Variants of a minibinder against cyclic di-AMP receptor A

The target is cyclic di-AMP receptor A: MKLIVAVVQDQDSNRLLKTLTDHNFRVTKLATTGGFLKSGNTTFMIGVEDIRVNKALSLIKENGQKRDQMIAPVSPMGGNADSYVPYPVEVEVGGATVFVLPVDEFHQF

The starting binder is: HRNYTEKEAKELASAAFAKHADAIHNGEFSDRAVRELSADLAFIERVAKEGGYTSPEMKLNIKLLRTFLKHMKKKNAELQ

Predicted complex (target, then binder):
């Protein structure tokens, strides 16, 4: 038995939760750290049998992978509409930080 | 003076865990980050010891914080 701890951006959290649940993994979602004007992360705890660890890691990688995304930039001059060009900019988003820890004992009553 | 229930202790540990998981994910490996994690871990360990809290969840939270501290210290050393 292993415990997987996965930290992903909030924008990926719903997709990752759904994917893990659909594959019958036991997932606990911890509180996010995001707030108003602050991007946040979501932490999942996943109890998994040793034989299923690689499957869980593959799903986390697929759903939390670093990738480029097109976003509209925030104007550095405080939002002068005539000087602000709302064209998309590619930025790197996503990424997952994953720890895999052994579970010394596991009991179900 | 303040007594924490086991539920409160678990909530404190879970909040500390989420805080430092977020810090690690964001690449925060400064001396300050190490000191904050070390202080939070010491606090959670003291609360658990004083309350006699030995549930599997409480032990797991402490083990996770210790793992994070080891990882953060390794990354901090790589920065000098």
């Amino acid at each position: 038995m292993k415990l997987i701890v996965a930290v992903v951006q909030d924008q990926d959290s719903n997709r990752l939760l759904k994917t893990l649940t659909d594959h019958n993994f036991r997932v606990t979602k911890l509180a996010t750290t995001g707030g108003f004007l602050k991007s946040g992360n979501t932490t999942f705890m996943i109890g998994v049998e040793d034989i299923r660890v690689n499957k869980a890691l593959s799903l986390i990688k697929e759903n939390g992978q670093k990738r480029d995304q097109m976003i509209a930039p925030v104007s550095p001059m405080g939002g002068n509409a005539d000087s602000y060009v709302p064209y998309p900019v590619e930025v790197e988003v996503g990424g997952a930080t994953v720890f895999v820890l052994p579970v010394d004992e596991f009991h179900q009553f | 003076h303040r007594n924490y229930t086991e539920k409160e202790a678990k909530e404190l540990a879970s909040a500390a865990f989420a805080k430092h998981a977020d810090a690690i994910h964001n690449g925060e490996f400064s001396d300050r980050a190490v000191r904050e994690l070390s202080a939070d871990l010491a606090f959670i360990e003291r609360v658990a010891k004083e309350g006699g809290y030995t549930s599997p969840e409480m032990k797991l939270n402490i083990k996770l914080l210790r793992t994070f501290l080891k990882h953060m210290k390794k990354k901090n050393a790589e920065l000098q």

All structures and effects on binding described here are computed, and none has been tested by experiment.

The first mutant changes binder alanine 18 to valine and alanine 21 to leucine in helix 1, and leucine 60 to valine in helix 3. The starting design has no reliable placement on the target, so its contacts are unknown. Predicted binding is about the same. The mutant cannot be placed either, and the start remains the current lead.

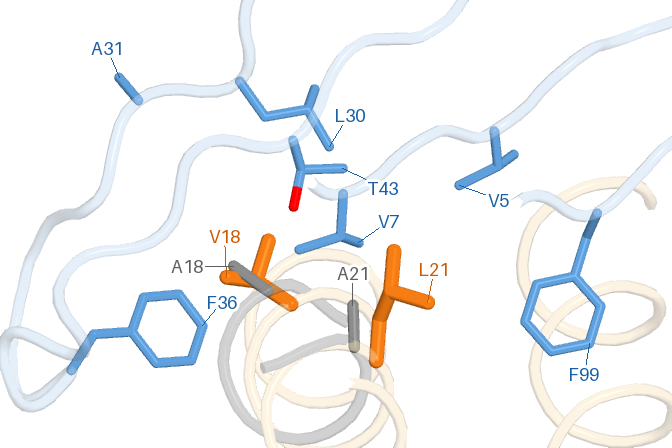
Alanine 21 to leucine and alanine 18 to valine near target Val7, Leu30 and Thr43, with old side chains gray, new ones orange and target residues blue. Here and below, any dashes link polar atoms that lie close in one sampled model; the discussion ignores those that don't recur across predictions.

Alanine 21 to leucine is next combined with histidine 25 to tyrosine, also in helix 1, and leucine 60 to tyrosine. This mutant is predicted to bind worse. Its placement is again uncertain, so contacts cannot explain why.

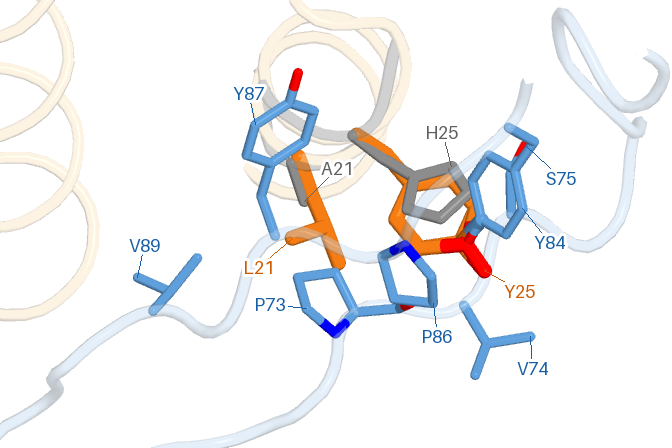
Histidine 25 to tyrosine and alanine 21 to leucine near target Tyr84 and Tyr87, with the old binder overlaid on the new pose.

Two other helix 1 edits follow, serine 14 to leucine and aspartate 22 to serine. The pair is predicted to bind better and becomes the current lead. An interface now emerges, in which binder Ser22 hydrogen-bonds to target Asn41 and Leu14 grazes target Leu30. A small, neutral hydroxyl may suit Asn41 better than a carboxylate does, although neither edit can be credited alone.

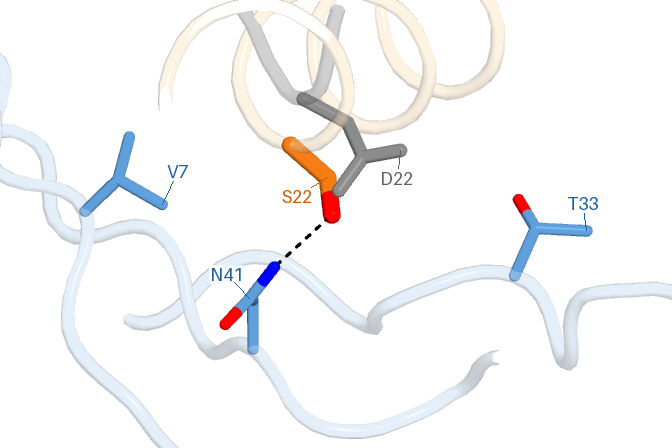
Aspartate 22 to serine, with target Val7, Thr33 and Asn41.

The next mutant changes histidine 25 to isoleucine, leucine 60 to methionine and leucine 64 to lysine. His25 lies against target Val7, Gly95, Ala96 and Thr97, hydrogen-bonding to Thr97 and the Val7 backbone. In helix 3, Leu60 touches target Leu3 and Phe106, and Leu64 touches target Leu3 and Leu101. Modeled binding is far worse, with no dependable interface. Isoleucine cannot supply histidine's hydrogen bonds, and lysine brings charge to a nonpolar patch; either could be responsible.

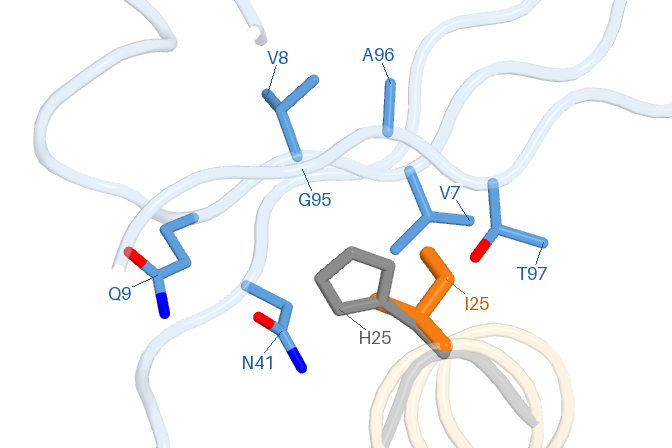
Histidine 25 to isoleucine, overlaid on the earlier pose, with target Val7 and Thr97.

Isoleucine 24 to methionine and leucine 64 to methionine alter side chains that rest on target Phe99 and on target Leu3 and Leu101, respectively. Little changes in predicted binding, and the lead stands. Met24 keeps Phe99, Met64 keeps only Leu3, and binder Leu60 gains target Val103. Both sites seem to tolerate a flexible nonpolar substitute.

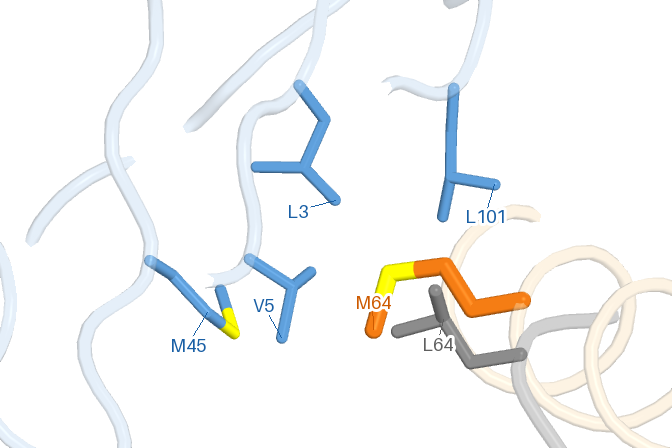
Leucine 64 to methionine, with target Leu3 and Leu101.

Histidine 71 to leucine replaces a helix 3 residue that also meets target Phe99. The mutant is expected to bind about as well and is not kept. Leu71 still reaches Phe99, though the binder shifts and its Thr67 leaves target Leu101. Contact with this ring apparently does not require histidine.

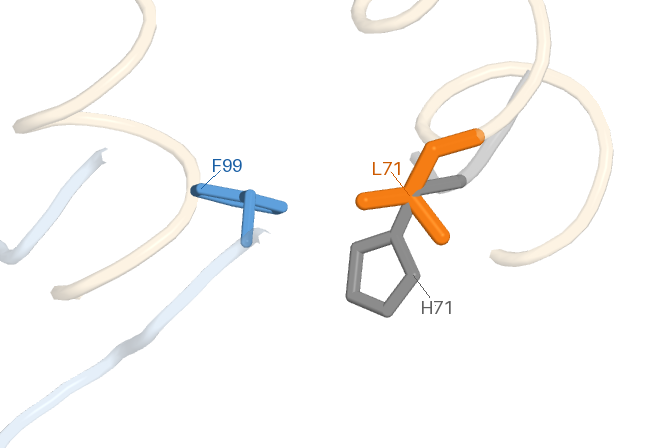
Histidine 71 to leucine, with target Phe99.

Alanine 21 to tyrosine, histidine 25 to methionine and asparagine 26 to leucine come together in helix 1. Ala21 lightly touches target Val7 and Thr43, His25 bonds to target Val7 and Thr97, and Asn26 hydrogen-bonds to target Asn41. The prediction is for far worse binding, and the binder has no clear position. Tyrosine may crowd a tight space, while the other edits remove hydrogen-bonding groups.

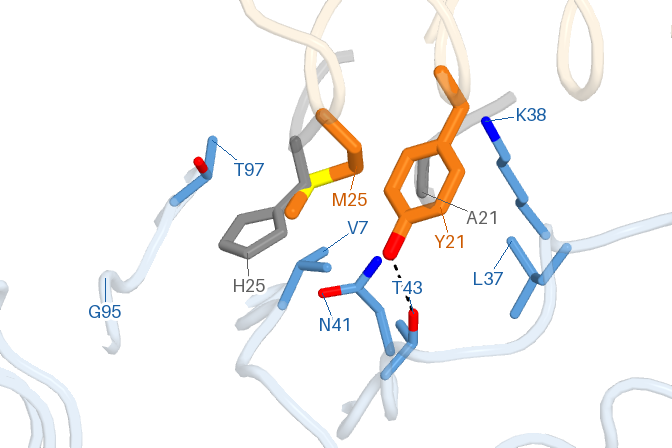
Histidine 25 to methionine and alanine 21 to tyrosine, with target Val7, Thr43 and Thr97.

Another mutant changes serine 22 to glutamate, histidine 25 to glutamine and, in helix 3, phenylalanine 68 to methionine. The old residues meet the target at Asn41, around Thr97 and at Phe99, respectively. It is predicted to bind far worse. No trustworthy contacts remain to apportion the loss, though returning a carboxylate to position 22 is a plausible cause.

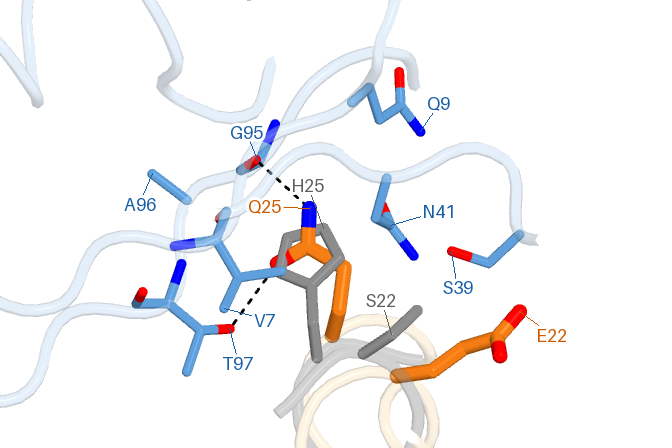
Histidine 25 to glutamine and serine 22 to glutamate, with target Asn41 and Thr97.

Histidine 25 to leucine is then joined by lysine 63 to isoleucine and phenylalanine 68 to isoleucine. His25 bonds to target Val7 and Thr97, while in helix 3 Lys63 brushes target Pro102 and Phe68 leans on target Phe99. Computed binding is far worse, and the interface is unresolved. Leucine may leave polar target groups unpaired, but the helix 3 edits could also contribute.

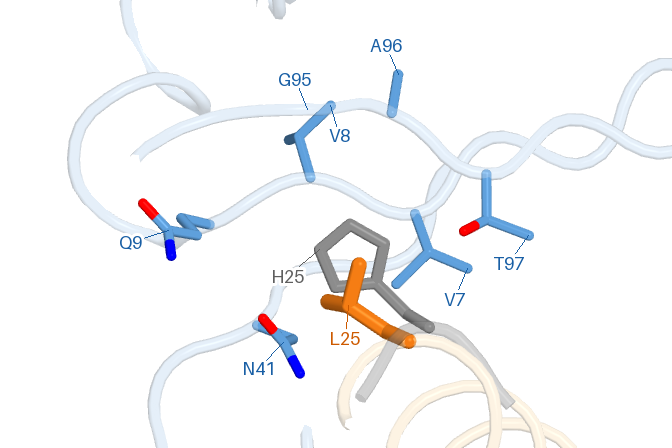
Histidine 25 to leucine, overlaid on the earlier pose, with target Val7 and Thr97.

Serine 22 to glutamine and threonine 67 to valine affect the hydrogen bond to target Asn41 and the packing against target Leu101. This pair is predicted to bind far worse and cannot be placed reliably. Valine is close to threonine in shape, which casts suspicion on the longer side chain at 22, though the threonine hydroxyl may matter too.

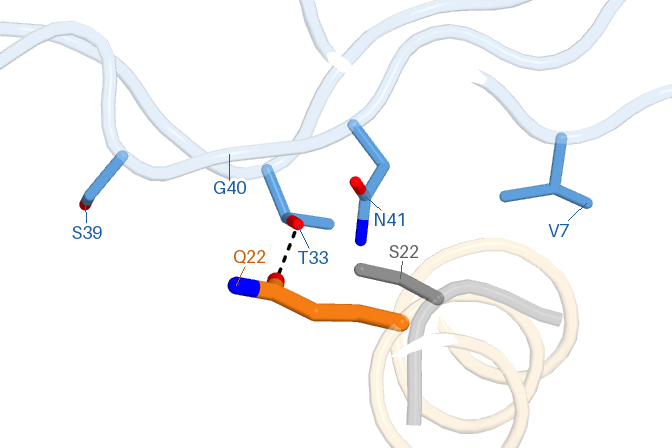
Serine 22 to glutamine, with target Thr33 and Asn41.

The next edits are leucine 14 to tyrosine, serine 22 to leucine and leucine 64 to valine. On the target, these positions meet Leu30, Asn41 and the Leu3 and Leu101 patch, in that order. Binding is expected to be worse, and no definite interface forms. Leucine cannot reproduce serine's hydrogen bond, which is one possible reason.

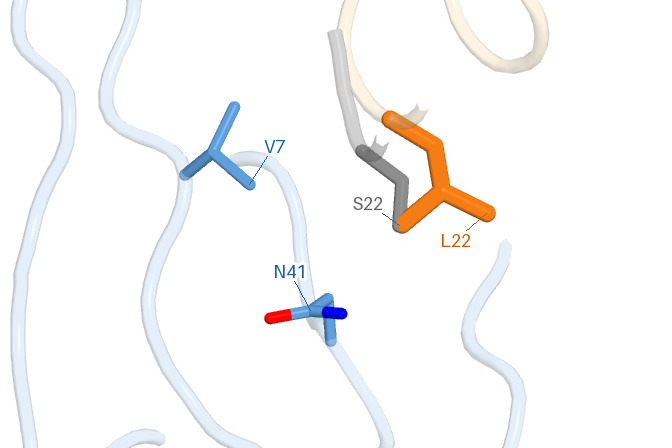
Serine 22 to leucine, with target Val7 and Asn41.

Leucine 64 to arginine, made alone, changes the residue lying against target Leu3 and Leu101. The mutant is predicted to bind far worse and loses its defined placement. These nonpolar strand residues probably cannot accommodate a long side chain whose charge needs water or a partner.

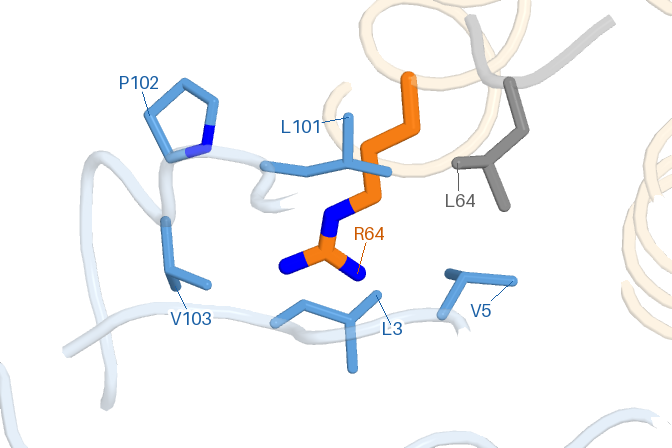
Leucine 64 to arginine, with target Leu3, Val5 and Leu101.

Leucine 14 to lysine puts a charge where the binder only skims target Leu30. Predicted binding is essentially unchanged, so the lead keeps leucine. Lys14 lies against target Phe109 instead, suggesting a peripheral site where charge can stay in water.

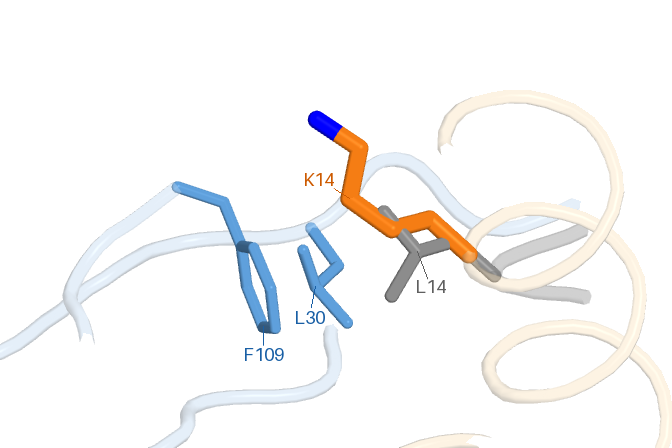
Leucine 14 to lysine, with target Leu30 and Phe109.

Leucine 64 to valine now appears by itself, shortening the side chain that meets target Leu3 and Leu101. This mutant is predicted to bind better and becomes the current lead. Val64 lightly touches target Leu3, Val5 and Leu101, and binder Glu57 gains contact with target Phe109. A compact nonpolar residue may let helix 3 settle more comfortably. The earlier loss involving Val64 thus probably arose at position 14 or 22.

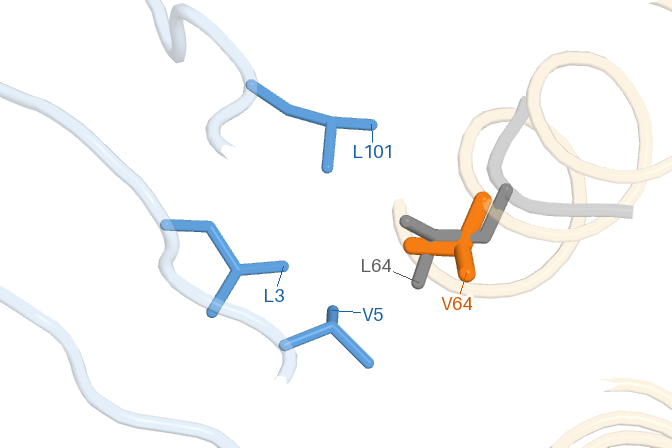
Leucine 64 to valine, with target Leu3, Val5 and Leu101.

On this lead come phenylalanine 17 to isoleucine in helix 1, and glutamate 57 to glutamine and phenylalanine 68 to methionine in helix 3. Phe17 touches target Val5, Leu30, Thr43 and Met45, Glu57 touches target Phe109, and Phe68 touches target Val5 and Phe99. Modeled binding is far better, and all three edits are carried forward. On the target, Ile17 retains only Leu30, Met68 retains Phe99, and Gln57 meets His107. Binder Val64 now rests more fully on target Val5, as does His25 on target Gly95. Removing bulky rings may let both helices seat more closely, but no edit is isolated.

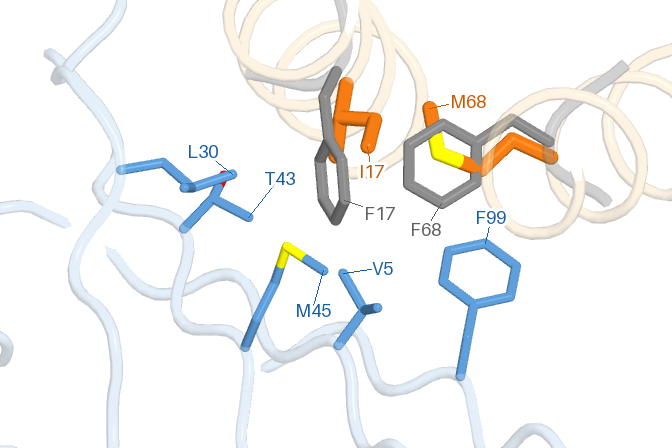
Phenylalanine 17 to isoleucine and phenylalanine 68 to methionine, with target Val5, Leu30 and Phe99.

Histidine 25 to glutamine is then paired with glutamine 57 to glutamate. His25 sits among target Val7, Gly95, Ala96 and Thr97, bonding to the last, and Gln57 touches target His107. The mutant is predicted to bind about equally well, leaving the lead in place. Glu57 has no persistent partner, while Gln25 hydrogen-bonds to target Thr97 and the backbones of Gly95 and Thr97. An amide seems able to fill histidine's polar role. With Gln25 and Met68 both tolerated here, Glu22 becomes the likeliest cause of the earlier loss that involved all three.

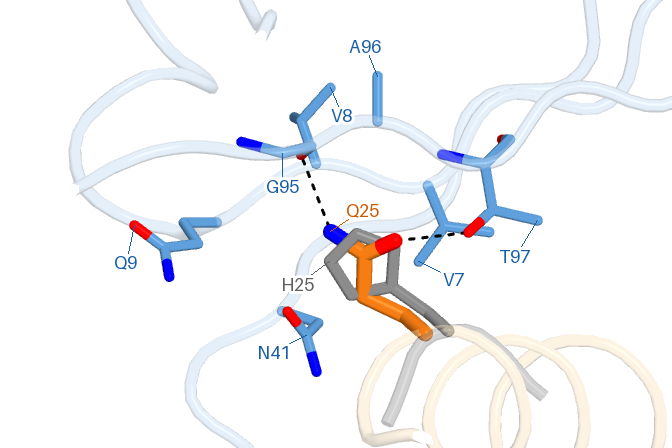
Histidine 25 to glutamine, with target Val7, Gly95 and Thr97.

The best design overall carries Leu14, Ile17, Ser22, Gln57, Val64 and Met68, has a confidently modeled interface, and is predicted to bind far better than the start: HRNYTEKEAKELALAAIAKHASAIHNGEFSDRAVRELSADLAFIERVAKEGGYTSPQMKLNIKVLRTMLKHMKKKNAELQ

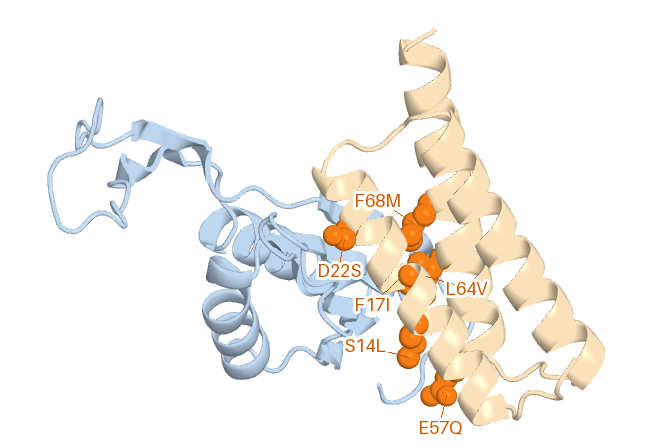
The final complex, with the target pale blue, the binder pale orange and side chains that differ from the start as orange spheres.

Against this target, the predictions favor a polar cluster on binder helix 1. It comprises a small serine at 22 bonding to target Thr33 and Asn41, asparagine at 26 also bonding to Asn41, and histidine or glutamine at 25 pairing with target Thr97. Larger residues at 22 and nonpolar ones at 25 are disfavored, although always on evidence from combined edits.

Elsewhere they favor moderately sized nonpolar side chains: isoleucine at 17, alongside binder Leu14 and Ala18, on target Leu30; leucine at 60 on target Leu3 and Val103; valine at 64 on target Val5; and methionine at 68, with binder Ile24 and His71, around target Phe99. Binder Thr67 adds packing against target Leu101, and Lys63 a hydrogen bond to the backbone of target Pro102. Positions 14, 24, 57 and 71 allow some variation. The clearest thing to avoid is a long, positively charged residue at 64, followed more tentatively by aromatic bulk at 17, 21 and 68.